User: What surface does this 76-residue minibinder cover on its target, a PKD domain-containing protein from Arthrobacter?

Target: MPVVTIEFFRRLPIAPSGLTVEPVPHTLVGAETNVYATPNEQTFNEEIDGFDVTVRAIPTSYTWSYGDGSSLGPTSQPGGPLPADRLGEKTATSHRYTETGDVQISLTTTYRGEYSINGSAWIAISGEAQITSATVELSVWRSVVNNYADNCLDNPEGAGC

Starting binder: REVEMDRRFRIFRADDKVVFEFRKGDGAVRIEFYKDETPPPDPDDEFDDEIDFFDQLLIINMIFSFLEEYLKEVRQ

The predicted pose of the binder on its target:
């Protein structure tokens, strides 16, 4: 009877959980930038010593690196999308940048494993695997809003033109 | 480089900033986006709070969409 070890589990081609950033590819200092995971339980079918072995990788926690030295997690909350008209609002997994520049955001997902031999009851694999996403690049800007009594379109010689 | 779309707004790049200007009444609102740590701060020029982060985030991302398309047309 085969045993699926943590070493075998970690060698499986476990795909990373999806990483979504809102907005992308540009955000602002002081604005809430939303990040969230798309959880992805996966199943692998293996043949070991003549047995049909099904292995499933189950996401259990998420850690975001925001690219400015800060992070969030590990947490079991994957977050979620903002409603279309609420961009910039705080979420459980959003982040506010304090400096301009370019950052790379990544998501590390922790997976636990279970296996079944010839369709039998699931057996837990002791240990975990961690899979890190590709990075999402984000540029952070600072904004200034000014009001003018005249405009450059009608008066190109006006103030601020 | 400057991109001007219609007579209602103007998009341009200058030094360390990208600027979106649009007509509001007889005047204009200008939103300046800086990538540099040393912006020209003037706390007294914020008289209109109708341009919130939602609008600014939409604008900054839309501006680069327009600039990318323009650069494709210029190159081929």
């Amino acid at each position: 009877m085969p045993v699926v070890t943590i070493e075998f589990f970690r060698r499986l081609p476990i795909a990373p959980s999806g990483l979504t950033v809102e907005p992308v590819p540009h955000t602002l200092v002081g604005a809430e930038t939303n990040v969230y995971a798309t959880p992805n339980e996966q199943t692998f079918n293996e043949e070991i010593d003549g047995f049909d072995v099904t292995v499933r990788a189950i996401p259990t926690s998420y850690t975001w690196s925001y690219g400015d030295g800060s992070s969030l997690g590990p947490t079991s909350q994957p977050g979620g999308p903002l409603p279309a008209d609420r961009l910039g609002e705080k979420t459980a997994t959003s982040h506010r940048y304090t400096e301009t520049g370019d950052v790379q955001i990544s998501l590390t997902t922790t997976y636990r494993g279970e296996y079944s031999i010839n369709g039998s009851a699931w057996i837990a694999i002791s240990g975990e695997a961690q899979i890190t996403s590709a990075t999402v690049e984000l540029s952070v800007w600072r904004s200034v809003v000014n009001n003018y009594a005249d405009n450059c379109l009608d008066n190109p010689e006006g103030a601020g033109c | 480089r400057e991109v001007e779309m219609d007579r209602r707004f103007r998009i341009f790049r200058a030094d360390d900033k990208v600027v979106f200007e649009f007509r509001k009444g007889d005047g204009a609102v200008r939103i300046e986006f800086y990538k540099d740590e040393t912006p020209p701060p003037d706390p007294d020029d914020e008289f209109d709070d109708e341009i919130d982060f939602f609008d600014q985030l939409l604008i900054i991302n839309m501006i680069f969409s327009f600039l990318e398309e323009y650069l494709k047309e210029v190159r081929q």

Expert: It covers the target strand running through Trp141 to Tyr148, the loop after it, and a neighboring patch around His26, Leu28 and Leu87. The binder's fourth strand pairs with that target strand, while its helix lies across the patch. Every structure and binding outcome here comes from prediction, not measurement.

User: Will changing binder arginine 7 to serine let it engage the target more strongly?

Expert: No, predicted binding is about as strong. This loop arginine only grazes target Leu153, and serine makes no lasting contact, so little is lost. The starting design remains the parent sequence, which is replaced only when a variant improves on it.

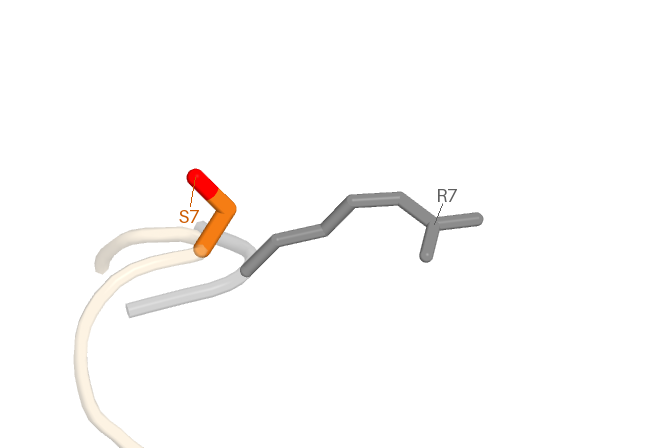
Arginine 7 to serine, with the old side chain gray and the new one orange; target residues, blue in close-ups, are too distant to appear here. Throughout, dashed lines are the polar contacts of just the one model drawn; a bond that most other predictions lack is treated as absent in the text.

User: How does the arginine 23 to lysine variant compare with the parent sequence in affinity?

Expert: It matches closely in the prediction. On the third strand, lysine keeps the positive charge and the salt bridge to target Asp154. Its added packing against target Asn151 and Leu153 brings no evident benefit.

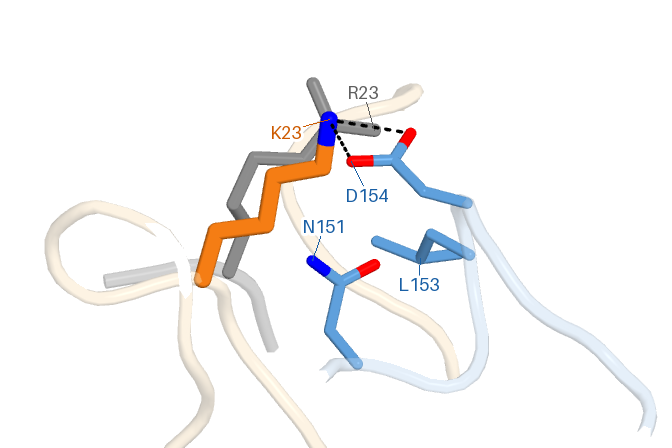
Arginine 23 to lysine, beside target Asn151, Leu153 and Asp154.

User: Assess whether alanine 28 to serine damages binding.

Expert: It doesn't; modelled binding is stable. This fourth-strand position retains its backbone hydrogen bond with target Tyr148 and rests against Asn151. Serine adds a hydrogen bond to the target's Asp150 backbone, and binder Asp36 gains one to target Thr100, but these may merely replace bonds to water.

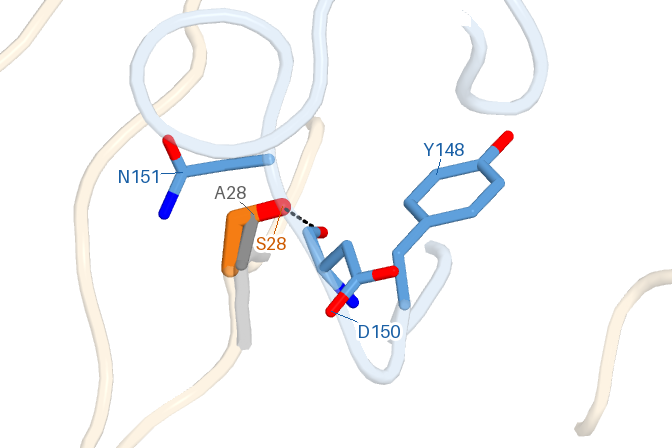
Alanine 28 to serine, with target Tyr148, Asp150 and Asn151.

User: Will glutamate 21 to aspartate strengthen binding?

Expert: No, it is expected to be about as strong. From the third strand, glutamate touches target Cys152 and hydrogen-bonds to its backbone. The shorter aspartate loses both contacts, and binder Asp26 loses its bond to target Asn151. The contacts don't explain why this is tolerated.

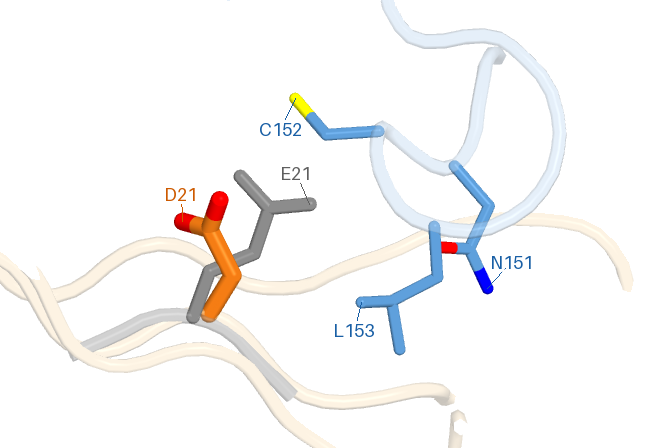
Glutamate 21 to aspartate, near target Asn151, Cys152 and Leu153.

User: How does lysine 35 to proline compare with the parent sequence?

Expert: Computed affinity is much the same. In this loop, proline gives up the salt bridge to target Asp102 and contacts with Gly101 and Ser139, suggesting these are dispensable here. The backbone bond to target Thr100 and the packing against Trp141 survive.

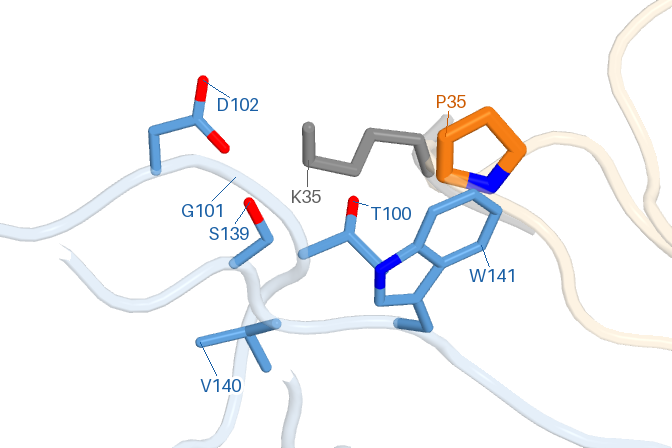
Lysine 35 to proline, with target Thr100, Asp102 and Trp141.

User: Does phenylalanine 33 to histidine damage binding?

Expert: It does; predicted binding suffers greatly. Phenylalanine projects from the fourth strand against target Leu28, Trp141 and Ser143. With histidine, the binder cannot be placed reliably, so its contacts are unknown. A smaller, more polar ring probably suits this largely hydrophobic site poorly.

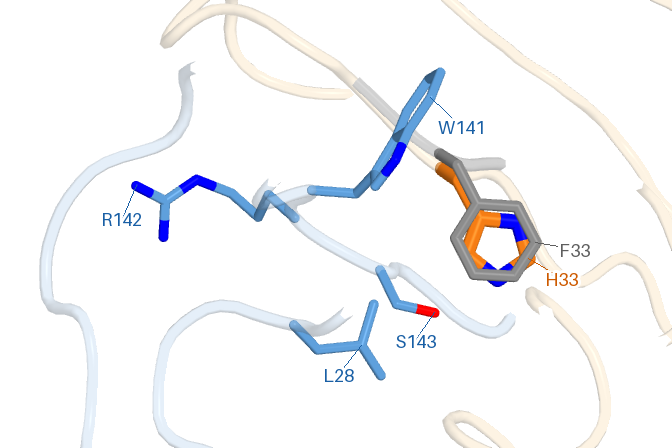
Phenylalanine 33 to histidine, among target Leu28, Trp141 and Ser143.

User: Will aspartate 36 to glutamate make the binder hold more tightly?

Expert: No, about as tightly in the model. The loop aspartate brushes target Thr100 and Arg142, while glutamate, with the same charge, brushes only Thr100.

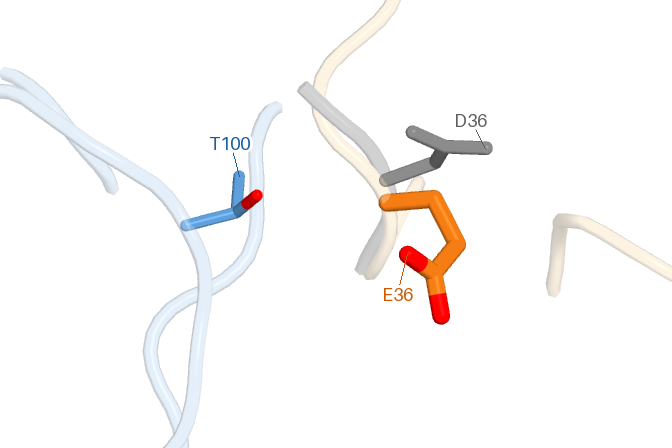
Aspartate 36 to glutamate, beside target Thr100.

User: Where does isoleucine 31 to methionine stand against the parent sequence?

Expert: The two are level in predicted affinity. Either hydrophobic side chain reaches from the fourth strand to target Val145. Binder Gln56 also gains contact with that valine, without apparent effect.

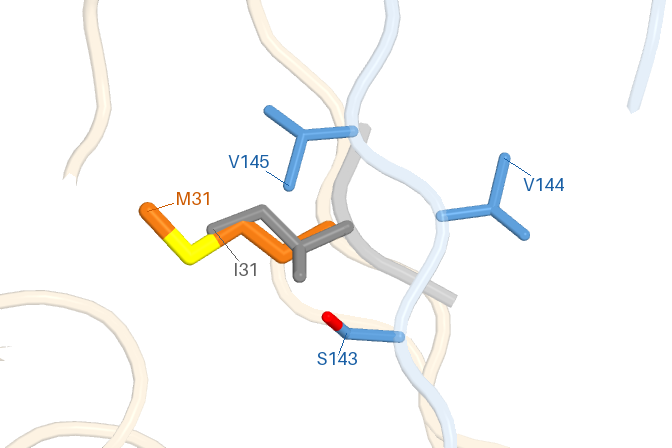
Isoleucine 31 to methionine, along target Ser143, Val144 and Val145.

User: Assess whether phenylalanine 64 to asparagine harms binding.

Expert: It does; computed binding is weaker. This helix phenylalanine lies against target His26 and Trp141, whereas the small, polar asparagine scarcely reaches His26. Contacts shift elsewhere too, with binder Ile60 gaining target Leu28 as binder Phe53 loses it. Lost aromatic packing is the likely cause.

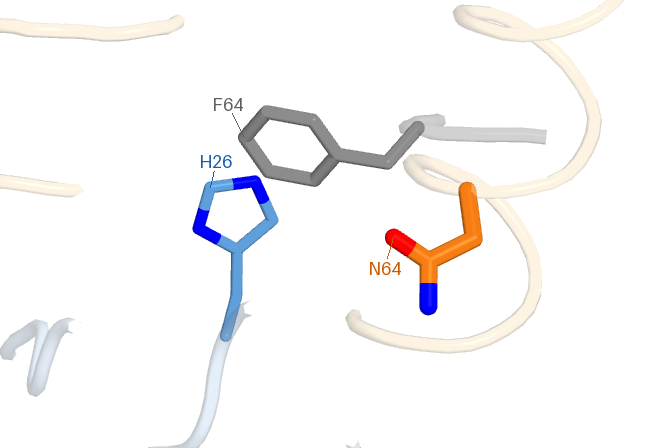
Phenylalanine 64 to asparagine near target His26, with the old binder laid onto the new pose.

User: Will valine 18 to isoleucine engage the target more strongly?

Expert: No, about as strongly, by prediction. Both branched side chains meet target Trp141 from the third strand, and the extra carbon finds no new partner.

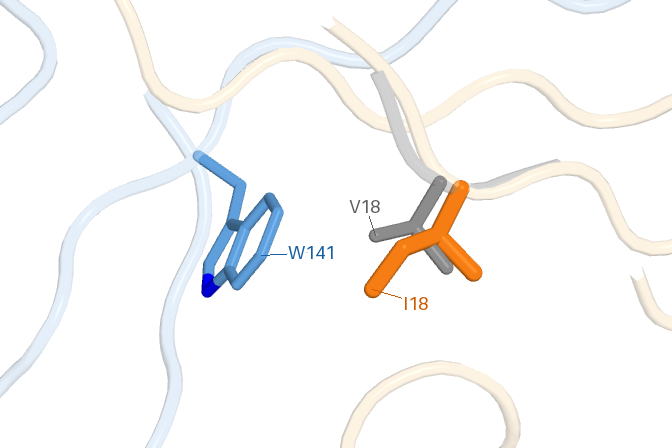
Valine 18 to isoleucine, beside target Trp141.

User: How does the glutamate 4 to leucine variant compare?

Expert: Its modelled affinity stays close to that of the parent sequence. Neither residue at this first-strand position makes a persistent target contact. Binder Arg10 loses touch with target Leu153 at no clear cost.

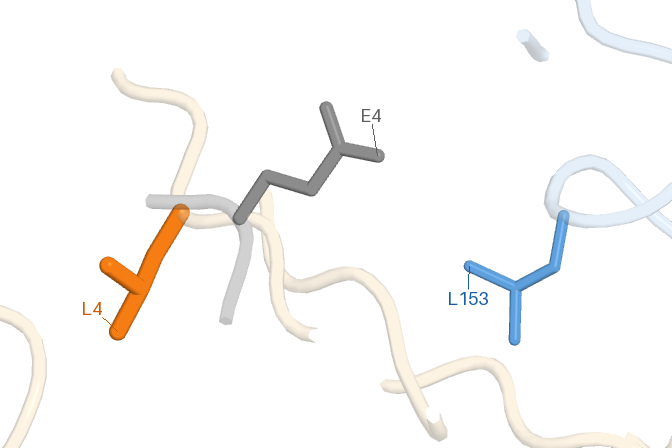
Glutamate 4 to leucine, near target Leu153.

User: Does phenylalanine 33 to glutamine impair binding?

Expert: It does; predicted binding falls sharply. As with histidine, no dependable bound arrangement emerges. Both polar replacements fare badly, which suggests that the site formed by target Leu28, Trp141 and Ser143 needs a large nonpolar partner.

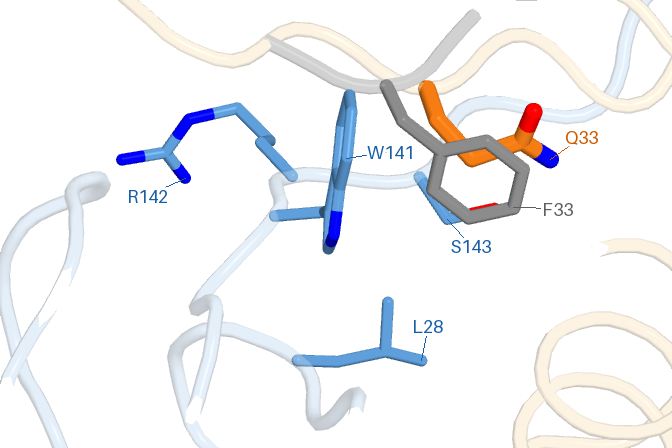
Phenylalanine 33 to glutamine, among target Leu28, Trp141 and Ser143.

User: Will alanine 28 to valine tighten binding?

Expert: No, expected strength is about the same. Valine preserves the backbone bond with target Tyr148 and the contact with Asn151, although binder Asp26 loses its bond to that asparagine. Position 28 seems to work mainly through its backbone.

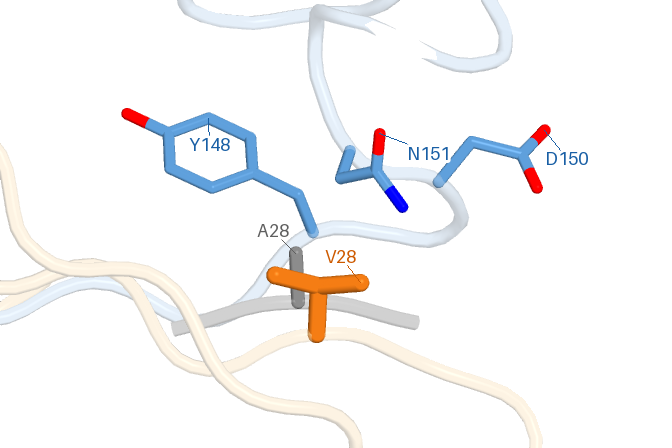
Alanine 28 to valine, with target Tyr148, Asp150 and Asn151.

User: How does aspartate 45 to alanine compare with the parent sequence?

Expert: It outperforms it in predicted affinity. The loop aspartate only skims target Val145, Asn146 and Asn147, whereas alanine settles against Asn146 and Tyr148. Binder Thr38 now meets target Val144, and binder Asp42 packs against and hydrogen-bonds to target Tyr148. Removing a charge that is costly to bury plausibly lets the loop lie closer. This variant becomes the parent sequence.

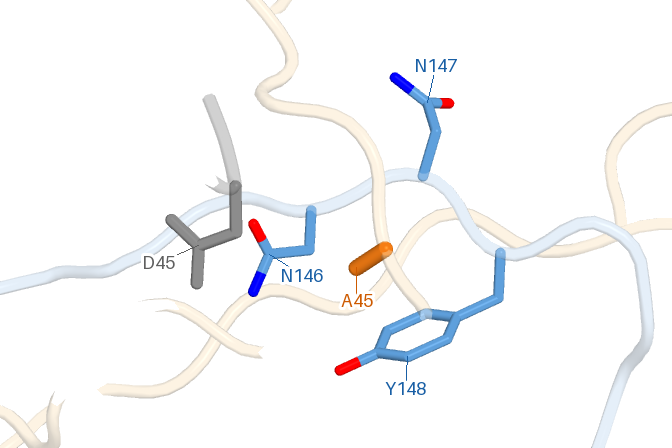
Aspartate 45 to alanine near target Asn146, Asn147 and Tyr148, with the old binder laid onto the new pose.

User: Assess whether adding aspartate 48 to asparagine damages binding.

Expert: It doesn't; computed binding improves. Both residues, in the same loop, pair backbones with target Val145, lie along Val145 to Asn147, and hydrogen-bond to Asn147. Binder Arg30 even loses a bond to target Tyr148, so the contacts don't account for the gain. Perhaps a neutral amide sheds water more easily against this uncharged stretch. The parent sequence now carries Ala45 and Asn48.

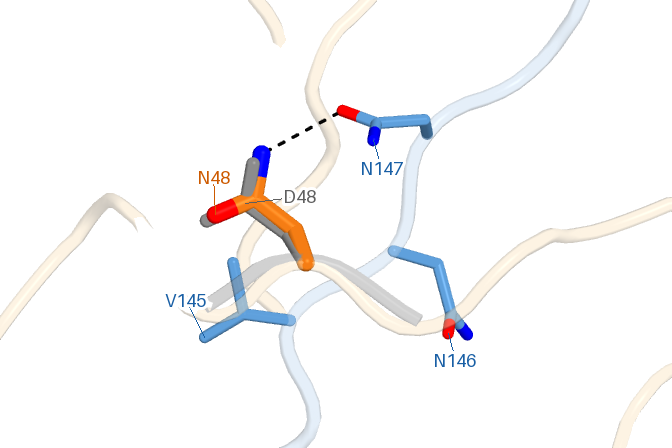
Aspartate 48 to asparagine, along target Val145, Asn146 and Asn147.

User: Will phenylalanine 12 to isoleucine let the binder engage more strongly?

Expert: No, far less strongly, according to the prediction. This second-strand phenylalanine only grazes target Gly160, and isoleucine has no stable contact. Binder Glu4 and Thr38 also lose their packing with target Leu153 and Val144, respectively. These losses hardly explain so large a drop; the ring may support the binder's own structure.

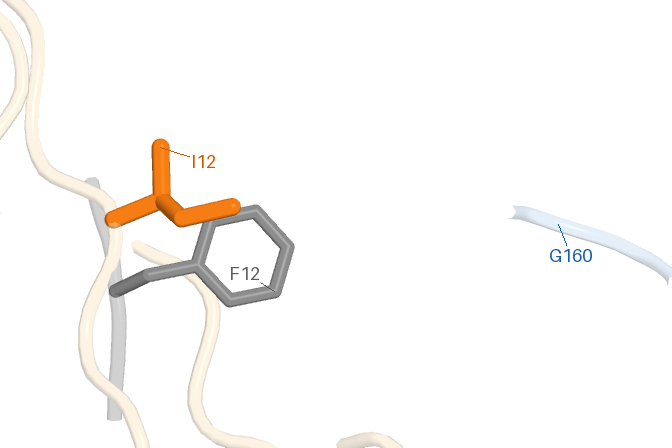
Phenylalanine 12 to isoleucine, near target Gly160.

User: How does alanine 28 to valine compare when made in the current parent sequence?

Expert: It is again a close match in modelled affinity. The contacts with target Tyr148 and Asn151 persist, while binder Asp26 loses its bond to target Asn151 and binder Gln56 leaves target Val145. Alanine stays.

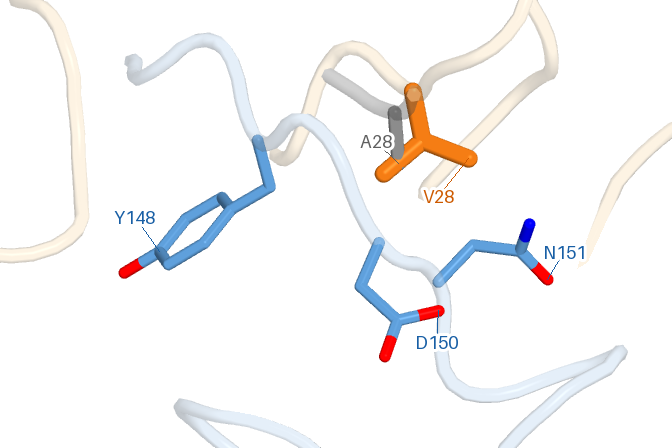
Alanine 28 to valine, beside target Tyr148, Asp150 and Asn151.

User: Does glutamate 21 to aspartate damage binding in this parent sequence?

Expert: It does; predicted binding suffers severely. Aspartate loses the hydrogen bond to target Cys152 and hardly reaches that residue. In the binder's helix, Phe54, Gln56 and Leu57 also lose contact with target Asp85, Val145 and Pro23, respectively. The same substitution is neutral in the starting design, so its effect appears to depend on the surrounding sequence. Glutamate stays.

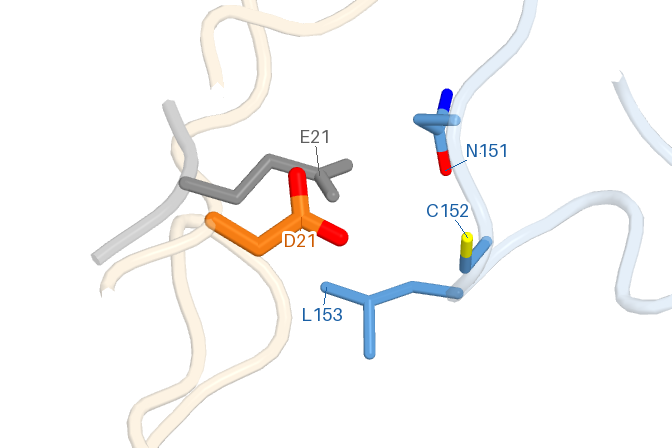
Glutamate 21 to aspartate, with target Asn151, Cys152 and Leu153.

User: Which design comes out best, and what does this target want from a binder?

Expert: The best combines aspartate 45 to alanine with aspartate 48 to asparagine, and is predicted to bind far better than the start.

Final binder: REVEMDRRFRIFRADDKVVFEFRKGDGAVRIEFYKDETPPPDPDAEFNDEIDFFDQLLIINMIFSFLEEYLKEVRQ

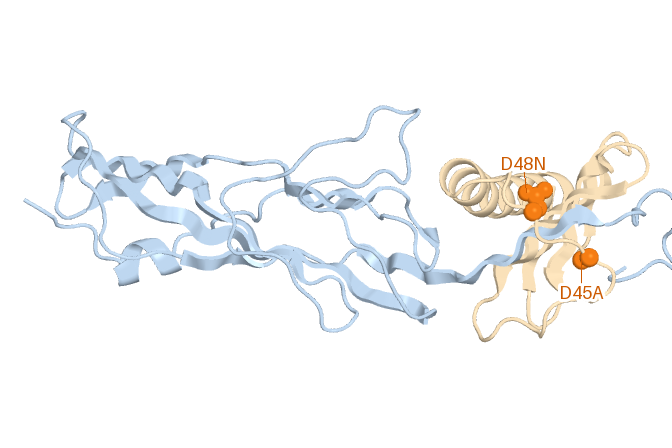
The final complex, with the target pale blue, the binder pale orange and the side chains that differ from the start as orange spheres.

The predictions favor a binder that pairs its backbone with target Arg142 to Tyr148 and covers the patch around target His26, Leu28 and Trp141 with large nonpolar side chains. Binder Phe33 matters most there, followed by Phe64, and polar replacements are disfavored at both. Binder Phe53, Phe54, Leu57 and Ile60 extend the hydrophobic face, though no variant tests them.

Beside target Val145 to Tyr148, the predictions prefer a small alanine at binder position 45 and a neutral asparagine at 48 over aspartates. They also favor keeping binder Phe12, despite its slight contact, and the full reach of binder Glu21 toward target Cys152. Extra contacts at binder positions 23 and 28 bring no predicted gain, and a substitution tolerated in one parent sequence should not be assumed safe in another.